Biochemist: The target is human carboxypeptidase Z (CPZ): NPAGECHRPPAADSATCVDLQLRTCSDAAYNHTTFPNLLQHRSWEVVEASSEYILLSVLHQLLEGQCNPDLRLLGCAVLAPRCEGGWVRRPCRHICEGLREVCQPAFDAIDMAWPYFLDCHRYFTREDEGCYDP

The starting nanobody is: QVQLQESGGGLVQPGGSLRLSCAASGFTFDDYGMSWVRQAPGEGREWVSSISSSGGLTYYADSVKGRFTIARDNVKNTLYLLMDSLKSDDTAVYYCAKPHSKKAMFPRDYWGQGTQVTVSS

Co-folded model of the target and the binder:
């Protein structure tokens, strides 16, 4: 498995920051994001048509009062990642892992698997690499 | 190969009713929960309803509760959406969706081509 080509990181680390315009993420602690996002969506239209966006809406409606808003905000960190001073900040892995553990009973109750796009090791970075708490 | 084919859309007046169908093939239908999703012009896709693999659990978005009913026929491998009291806001392309895994009821990987529902006075 050669390093780099099939595992090349997204171009999101050095980025042009744009206004965060995703309504479901309006309460995020930051106002700017970038495209492509961590899932390689290139526009709000693509984000809002995506399975990932739809799943966050489902989870918001079905897990109200148990894991939300923390779970929704975690999803926002993937769909509309924080962009600051021309750089993308990645959300902290330990926050993802902790929330997954706490929320697992709620997912079991509605017979739903943890969302595939919230892979704690793929999209979330360690604290020693400069992550933020979404 | 997973295939999902929606039908039953059309033009209807406000207050009217429609029944959408989704014929499913290429997978063991009764192992999976299924969903309806819609997309209005210029808007993002909106989850409408989901049903468990057995049909014993149903879920609805707030915007359609009390007006829409999801159902499935595991013998005919068909998913249904019964829509009553239709409003202009219900105008959209409606998609049938299959989840990634057998445990999930919510969409990810597989979508039909959609069927147009237009509600206009």
């Amino acid at each position: 498995n050669p390093a780099g080509e099939c595992h090349r990181p997204p171009a999101a680390d050095s980025a042009t920051c744009v206004d965060l315009q995703l309504r479901t993420c309006s309460d995020a602690a930051y106002n700017h994001t970038t495209f492509p996002n961590l899932l390689q969506h290139r526009s709000w239209e693509v984000v809002e048509a995506s399975s990932e966006y739809i799943l966050l809406s489902v989870l918001h409606q079905l897990l109200e009062g148990q894991c939300n808003p923390d779970l929704r905000l975690l999803g926002c960190a993937v769909l509309a990642p924080r962009c600051e001073g021309g750089w993308v900040r990645r959300p902290c892995r330990h926050i993802c892992e902790g929330l997954r553990e706490v929320c697992q009973p709620a997912f079991d109750a509605i017979d739903m698997a943890w969302p595939y796009f919230l892979d704690c090791h793929r999209y979330f970075t360690r604290e020693d690499e400069g992550c933020y708490d979404p | 190969q997973v295939q999902l084919q929606e039908s039953g859309g059309g033009l209807v007046q406000p207050g009217g009713s429609l029944r959408l169908s989704c014929a499913a093939s290429g997978f063991t239908f009764d192992d999976y929960g299924m969903s309806w999703v819609r997309q209005a012009p210029g808007e993002g896709r909106e989850w409408v309803s989901s049903i468990s693999s057995s049909g014993g659990l149903t879920y609805y978005a707030d915007s359609v509760k009390g007006r829409f009913t999801i159902a499935r026929d595991n013998v005919k491998n068909t998913l249904y959406l019964l829509m009553d009291s239709l409003k202009s806001d219900d105008t959209a392309v409606y998609y049938c969706a299959k989840p990634h895994s057998k445990k999930a009821m919510f969409p990810r990987d597989y979508w039909g081509q959609g069927t147009q529902v237009t509600v206009s006075s």

Which site are we looking at?

Structural biologist: A largely hydrophobic patch of CPZ, with helical residues including Ser51, Ile54, Val58, Leu62 and Ile110 beside loop residues Asp111, Met112, Ala113, Tyr116 and Phe117. Numbering is sequential along each chain, not an antibody scheme. All structures and binding effects here are computed, not measured.

Biochemist: What about changing alanine 104 to tyrosine and methionine 105 to tryptophan, in the binder's CDR3?

Structural biologist: The starting design has no reliable placement, so its contacts are unknown. The pair is expected to help and becomes the reference, our running best. Tyr104 rests on CPZ's Ala113, while Trp105 covers its Val58, Leu62 and Met112 and hydrogen-bonds to its backbone at Ile110 and Asp111. The rings plausibly bury hydrophobic surface, though neither earns separate credit.

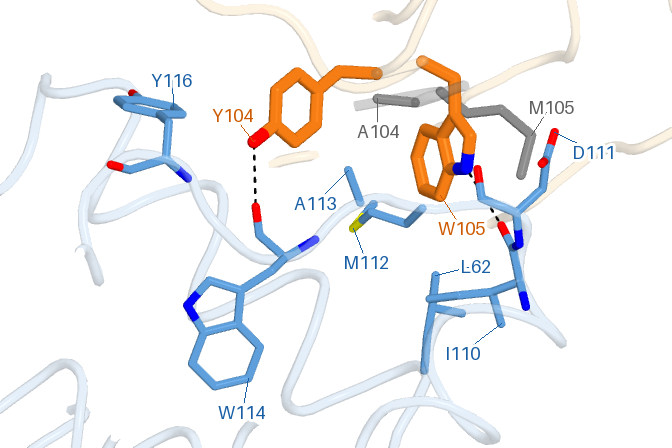
Alanine 104 to tyrosine and methionine 105 to tryptophan near CPZ's Leu62, Met112 and Ala113, with old side chains gray, new ones orange and target residues blue. Here and below, any dashes link polar atoms that lie close in one sampled model; only those that persist from model to model count as bonds in the text.

Biochemist: And tyrosine 104 to isoleucine?

Structural biologist: The tyrosine lies against CPZ's Ala113. Replacing it is expected to hurt badly. No dependable pose emerges, perhaps because a short, branched side chain cannot stand in for the ring.

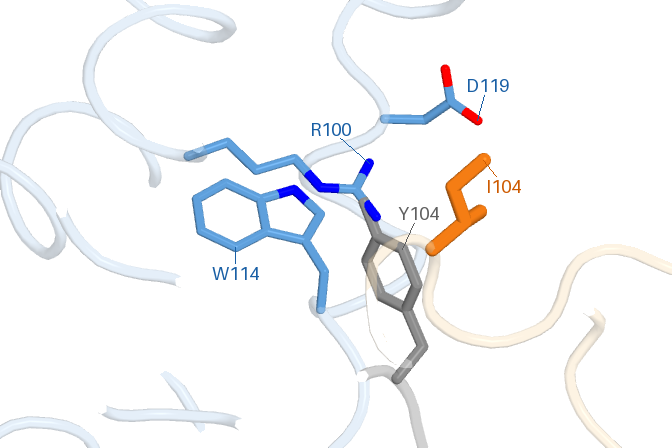
Tyrosine 104 to isoleucine, with the reference overlaid on the variant's pose, near CPZ's Arg100, Trp114 and Asp119.

Biochemist: What does leucine 57 to isoleucine do in CDR2?

Structural biologist: The leucine has no persistent target contact. The change is expected to make little difference, and the reference stays. Isoleucine finds no partner either, though some packing shifts elsewhere.

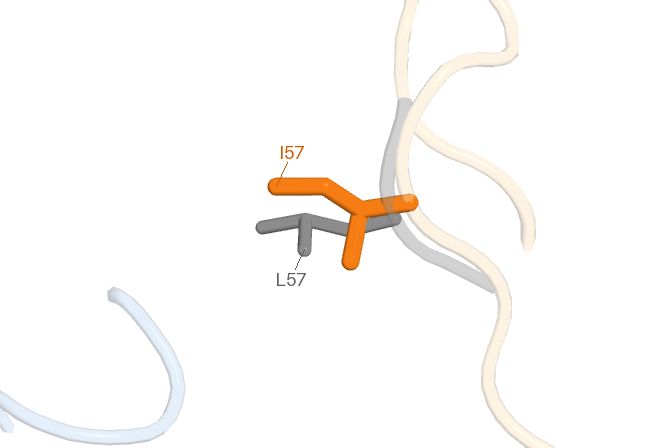
Leucine 57 to isoleucine, with no target residue near enough to draw.

Biochemist: And leucine 57 to arginine?

Structural biologist: Replacing that same unengaged leucine is expected to help, and this variant becomes the reference. Arg57 forms a salt bridge with CPZ's Asp111 and a hydrogen bond to its Ala109 backbone. Its length and charge probably secure polar partners unavailable to leucine or isoleucine.

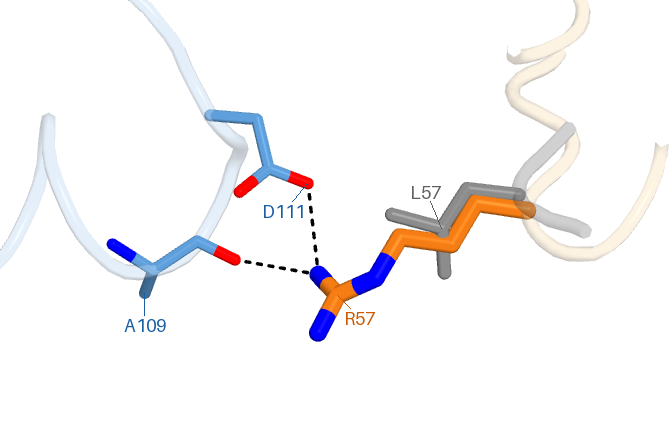
Leucine 57 to arginine beside CPZ's Ala109 and Asp111.

Biochemist: How about tryptophan 105 to lysine?

Structural biologist: The tryptophan covers CPZ's Val58, Leu62 and Met112 and hydrogen-bonds to its Ile110 backbone. Lysine is expected to hurt severely. The binder's placement becomes uncertain, suggesting that a slender, charged chain suits this greasy patch poorly.

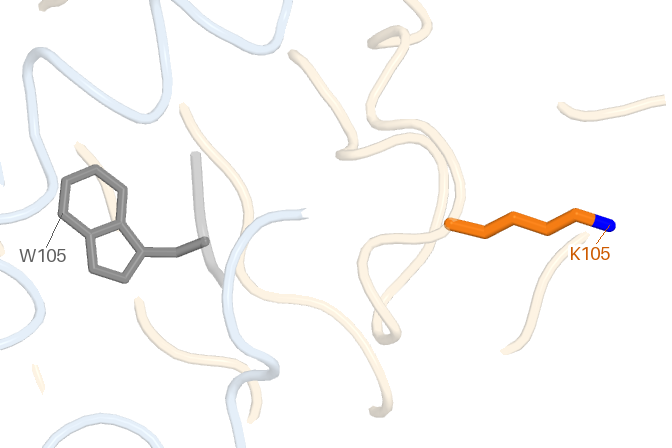
Tryptophan 105 to lysine, with the reference overlaid on the variant's pose and no target residue near enough to draw.

Biochemist: Suppose we change tyrosine 59 to histidine, in CDR2, and tryptophan 105 to methionine?

Structural biologist: Tyr59 touches CPZ's Leu62 and hydrogen-bonds to its Asp111, while Trp105 covers the patch just described. This pair is expected to hurt greatly. No convincing pose remains. Both replacements are smaller and may bury too little, but their effects cannot be separated.

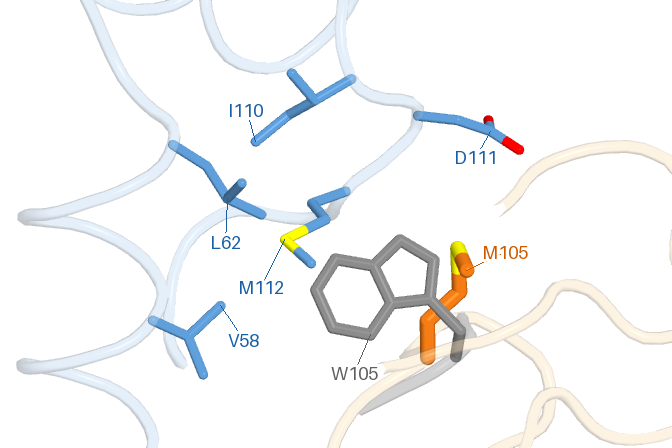
Tryptophan 105 to methionine among CPZ's Val58, Leu62, Ile110 and Met112.

Biochemist: What about tryptophan 105 to tyrosine with arginine 108 to tyrosine, both in CDR3?

Structural biologist: Trp105 holds that same patch, and Arg108 leans on CPZ's Tyr116, its own backbone hydrogen-bonding to CPZ's Ser51. The expected effect is roughly neutral, so the reference stands. The binder sits differently, however: Tyr105 meets CPZ's Pro69 and Asp70, and Tyr108 grazes its Gly65. This does not show that tyrosine can do the tryptophan's job.

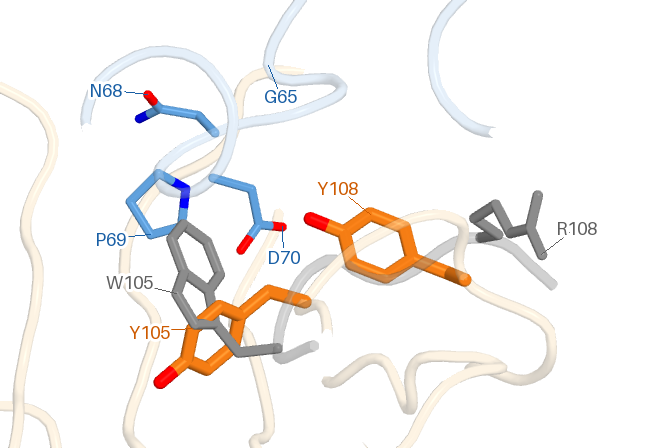
Tryptophan 105 to tyrosine and arginine 108 to tyrosine, with the reference overlaid on the variant's pose, near CPZ's Gly65, Pro69 and Asp70.

Biochemist: And tyrosine 104 to tryptophan?

Structural biologist: In this reference, the tyrosine touches CPZ's Met112 and Ala113. The change is expected to hurt. Tryptophan additionally reaches CPZ's Leu55, Pro115 and Tyr116, but the binder's Arg57 loses its salt bridge and Trp105 leaves CPZ's Val58 and Leu62. The bigger ring seems to gain contacts at its neighbours' expense.

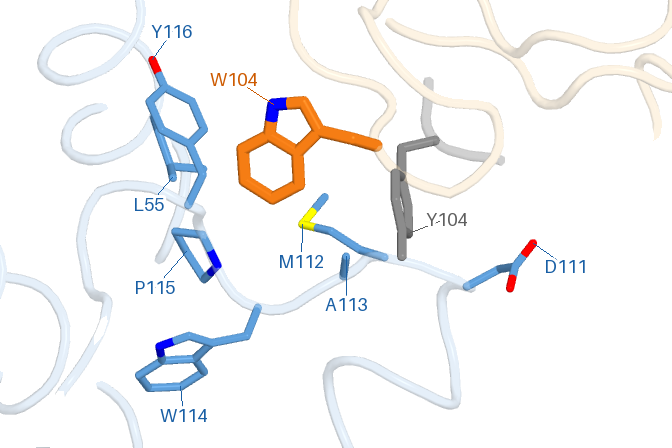
Tyrosine 104 to tryptophan near CPZ's Leu55, Met112, Ala113, Pro115 and Tyr116.

Biochemist: What happens with proline 107 to alanine in CDR3?

Structural biologist: The proline only brushes CPZ's Ser51. Even so, alanine is expected to hurt badly, leaving no trustworthy pose. Contacts do not explain this; proline's rigidity may keep the loop in shape.

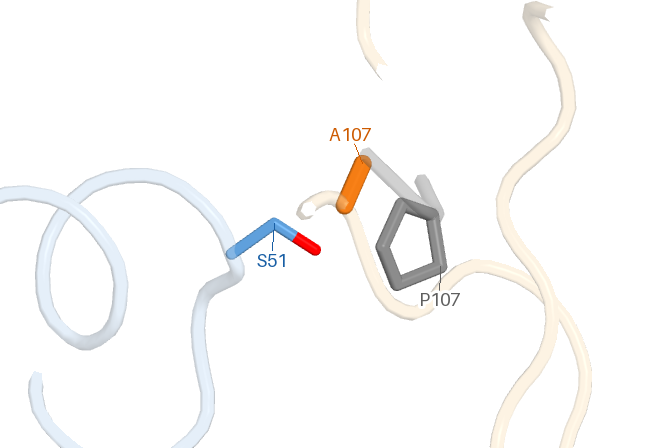
Proline 107 to alanine beside CPZ's Ser51.

Biochemist: How about tyrosine 59 to tryptophan with arginine 108 to tryptophan?

Structural biologist: Tyr59 contacts CPZ's Leu62 and Asp111, and Arg108 its Ser51 and Tyr116. Together the changes are expected to help greatly, giving a new reference. Trp59 lies against CPZ's Ile110 and Asp111, and Trp108 against its Ser51 and Ile54. The binder's Phe106 and Pro107 also gain contact with CPZ's Tyr116. Broad rings may seat the binder more snugly, though the credit belongs to the pair.

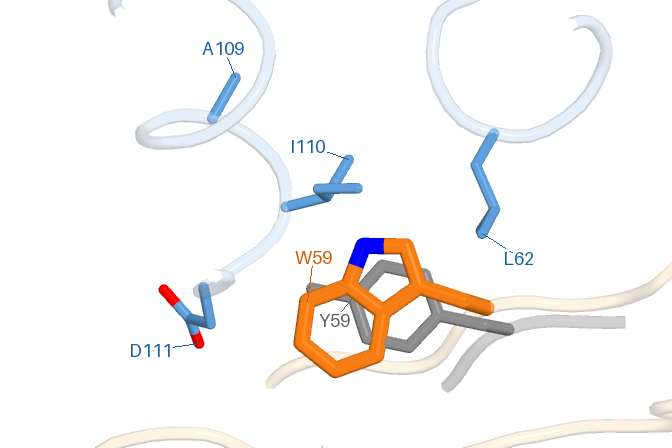
Tyrosine 59 to tryptophan near CPZ's Leu62, Ile110 and Asp111.

Biochemist: And serine 52 to asparagine, in CDR2, with tryptophan 105 to lysine?

Structural biologist: Ser52 has no lasting target contact, whereas Trp105 engages CPZ's Leu62, Met112 and Ile110 backbone. The combination is expected to hurt severely. Asn52 finds no partner, and Lys105 keeps the hydrogen bond but loses the packing. Given the earlier lysine variant, the missing ring is the likelier cause.

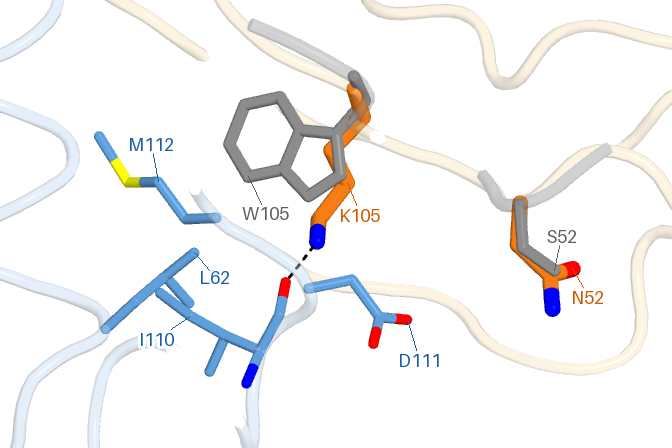
Serine 52 to asparagine and tryptophan 105 to lysine, with CPZ's Leu62, Ile110 and Met112.

Biochemist: What of tryptophan 59 to valine with tryptophan 108 to arginine?

Structural biologist: Trp59 covers CPZ's Ile110 and Asp111, and Trp108 its Ser51 and Ile54. Removing both is expected to hurt greatly. The binder cannot be placed reliably, possibly because too much packing surface disappears.

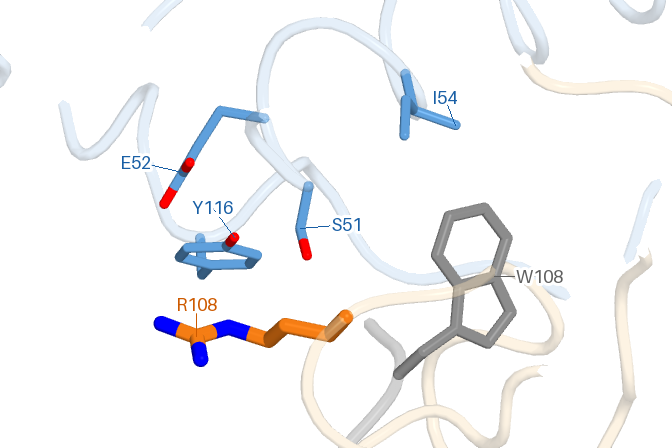
Tryptophan 108 to arginine near CPZ's Ser51, Ile54 and Tyr116.

Biochemist: And tyrosine 104 to leucine with tryptophan 108 to arginine?

Structural biologist: Tyr104 now spans CPZ's Asp111, Met112 and Ala113, with Trp108 on its Ser51 and Ile54. These changes are expected to hurt badly. Leu104 touches CPZ's Met112 and Tyr116, and Arg108 its Ser51 and Tyr116. The binder's Arg57 and Trp59 lose their hold on CPZ's Asp111, which may contribute.

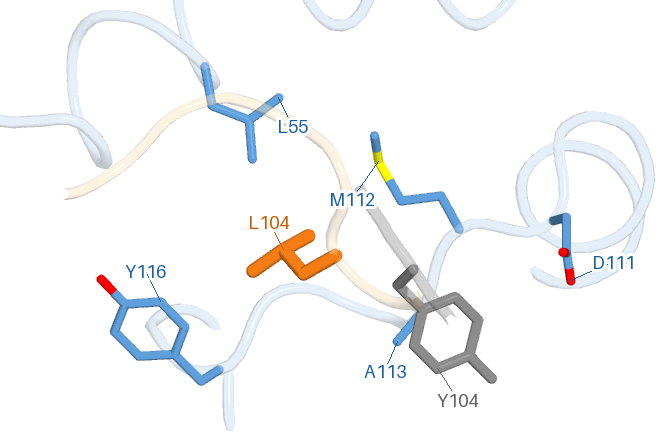
Tyrosine 104 to leucine near CPZ's Asp111, Met112, Ala113 and Tyr116.

Biochemist: What about proline 107 to phenylalanine with tryptophan 108 to arginine?

Structural biologist: Pro107 rests on CPZ's Tyr116, and Trp108 on its Ser51 and Ile54. This is expected to hurt severely. The positions largely trade partners, while the binder's framework Arg45 loses CPZ's Glu48 and Ile54. A ring at 107 apparently cannot make up for losing both proline and tryptophan.

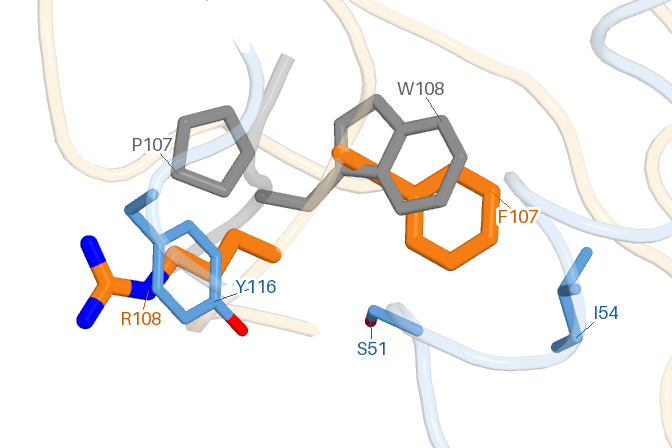
Proline 107 to phenylalanine and tryptophan 108 to arginine beside CPZ's Ser51, Ile54 and Tyr116.

Biochemist: And tyrosine 104 to methionine with tryptophan 108 to arginine?

Structural biologist: The tyrosine lies along CPZ's Asp111 to Ala113, and the tryptophan on its Ser51 and Ile54. Replacing them is expected to hurt greatly. The pose shifts, with Met104 on CPZ's Met112 and Pro115 and Arg108 on its Tyr116. Arg57's salt bridge to CPZ's Asp111 breaks, suggesting that the two rings help position the rest of the binder.

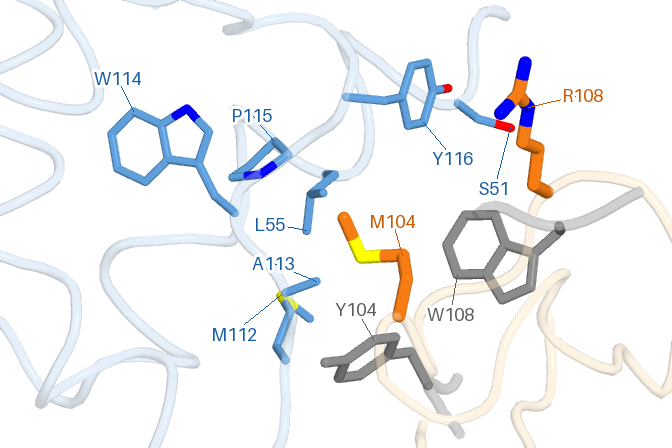
Tyrosine 104 to methionine and tryptophan 108 to arginine near CPZ's Ser51, Met112, Pro115 and Tyr116.

Biochemist: Which design ranks highest overall?

Structural biologist: The one carrying Arg57, Trp59, Tyr104, Trp105 and Trp108, which has a confidently modelled interface and is predicted to bind far better than the start: QVQLQESGGGLVQPGGSLRLSCAASGFTFDDYGMSWVRQAPGEGREWVSSISSSGGRTWYADSVKGRFTIARDNVKNTLYLLMDSLKSDDTAVYYCAKPHSKKYWFPWDYWGQGTQVTVSS

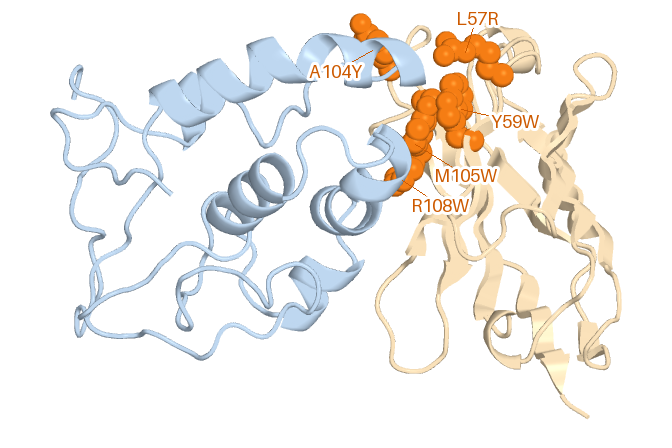
The final complex, with CPZ pale blue, the binder pale orange and side chains differing from the start as orange spheres.

Biochemist: So what does this target want from a binder?

Structural biologist: The predictions favor an aromatic CDR3: tyrosine at 104 along CPZ's Asp111 to Ala113, tryptophan at 105 over its Leu62 and Met112, phenylalanine at 106 among its Leu55, Tyr116 and Phe117, and tryptophan at 108 on its Ser51 and Ile54. Proline at 107 probably shapes that loop. In CDR2, they favor arginine at 57 to pair with CPZ's Asp111, and tryptophan at 59, though that is assessed only together with 108. The binder's framework contributes too, with Arg45, Trp47 and Asp62 meeting helical residues of CPZ.

They argue against lysine at 105, replacing the proline, and either aliphatic side chains or the bulkier tryptophan at 104. Every variant restoring arginine at 108 fares far worse, although each carries a second change. Extra contacts at one position seem a poor trade when they disturb the surrounding packing and the salt bridge.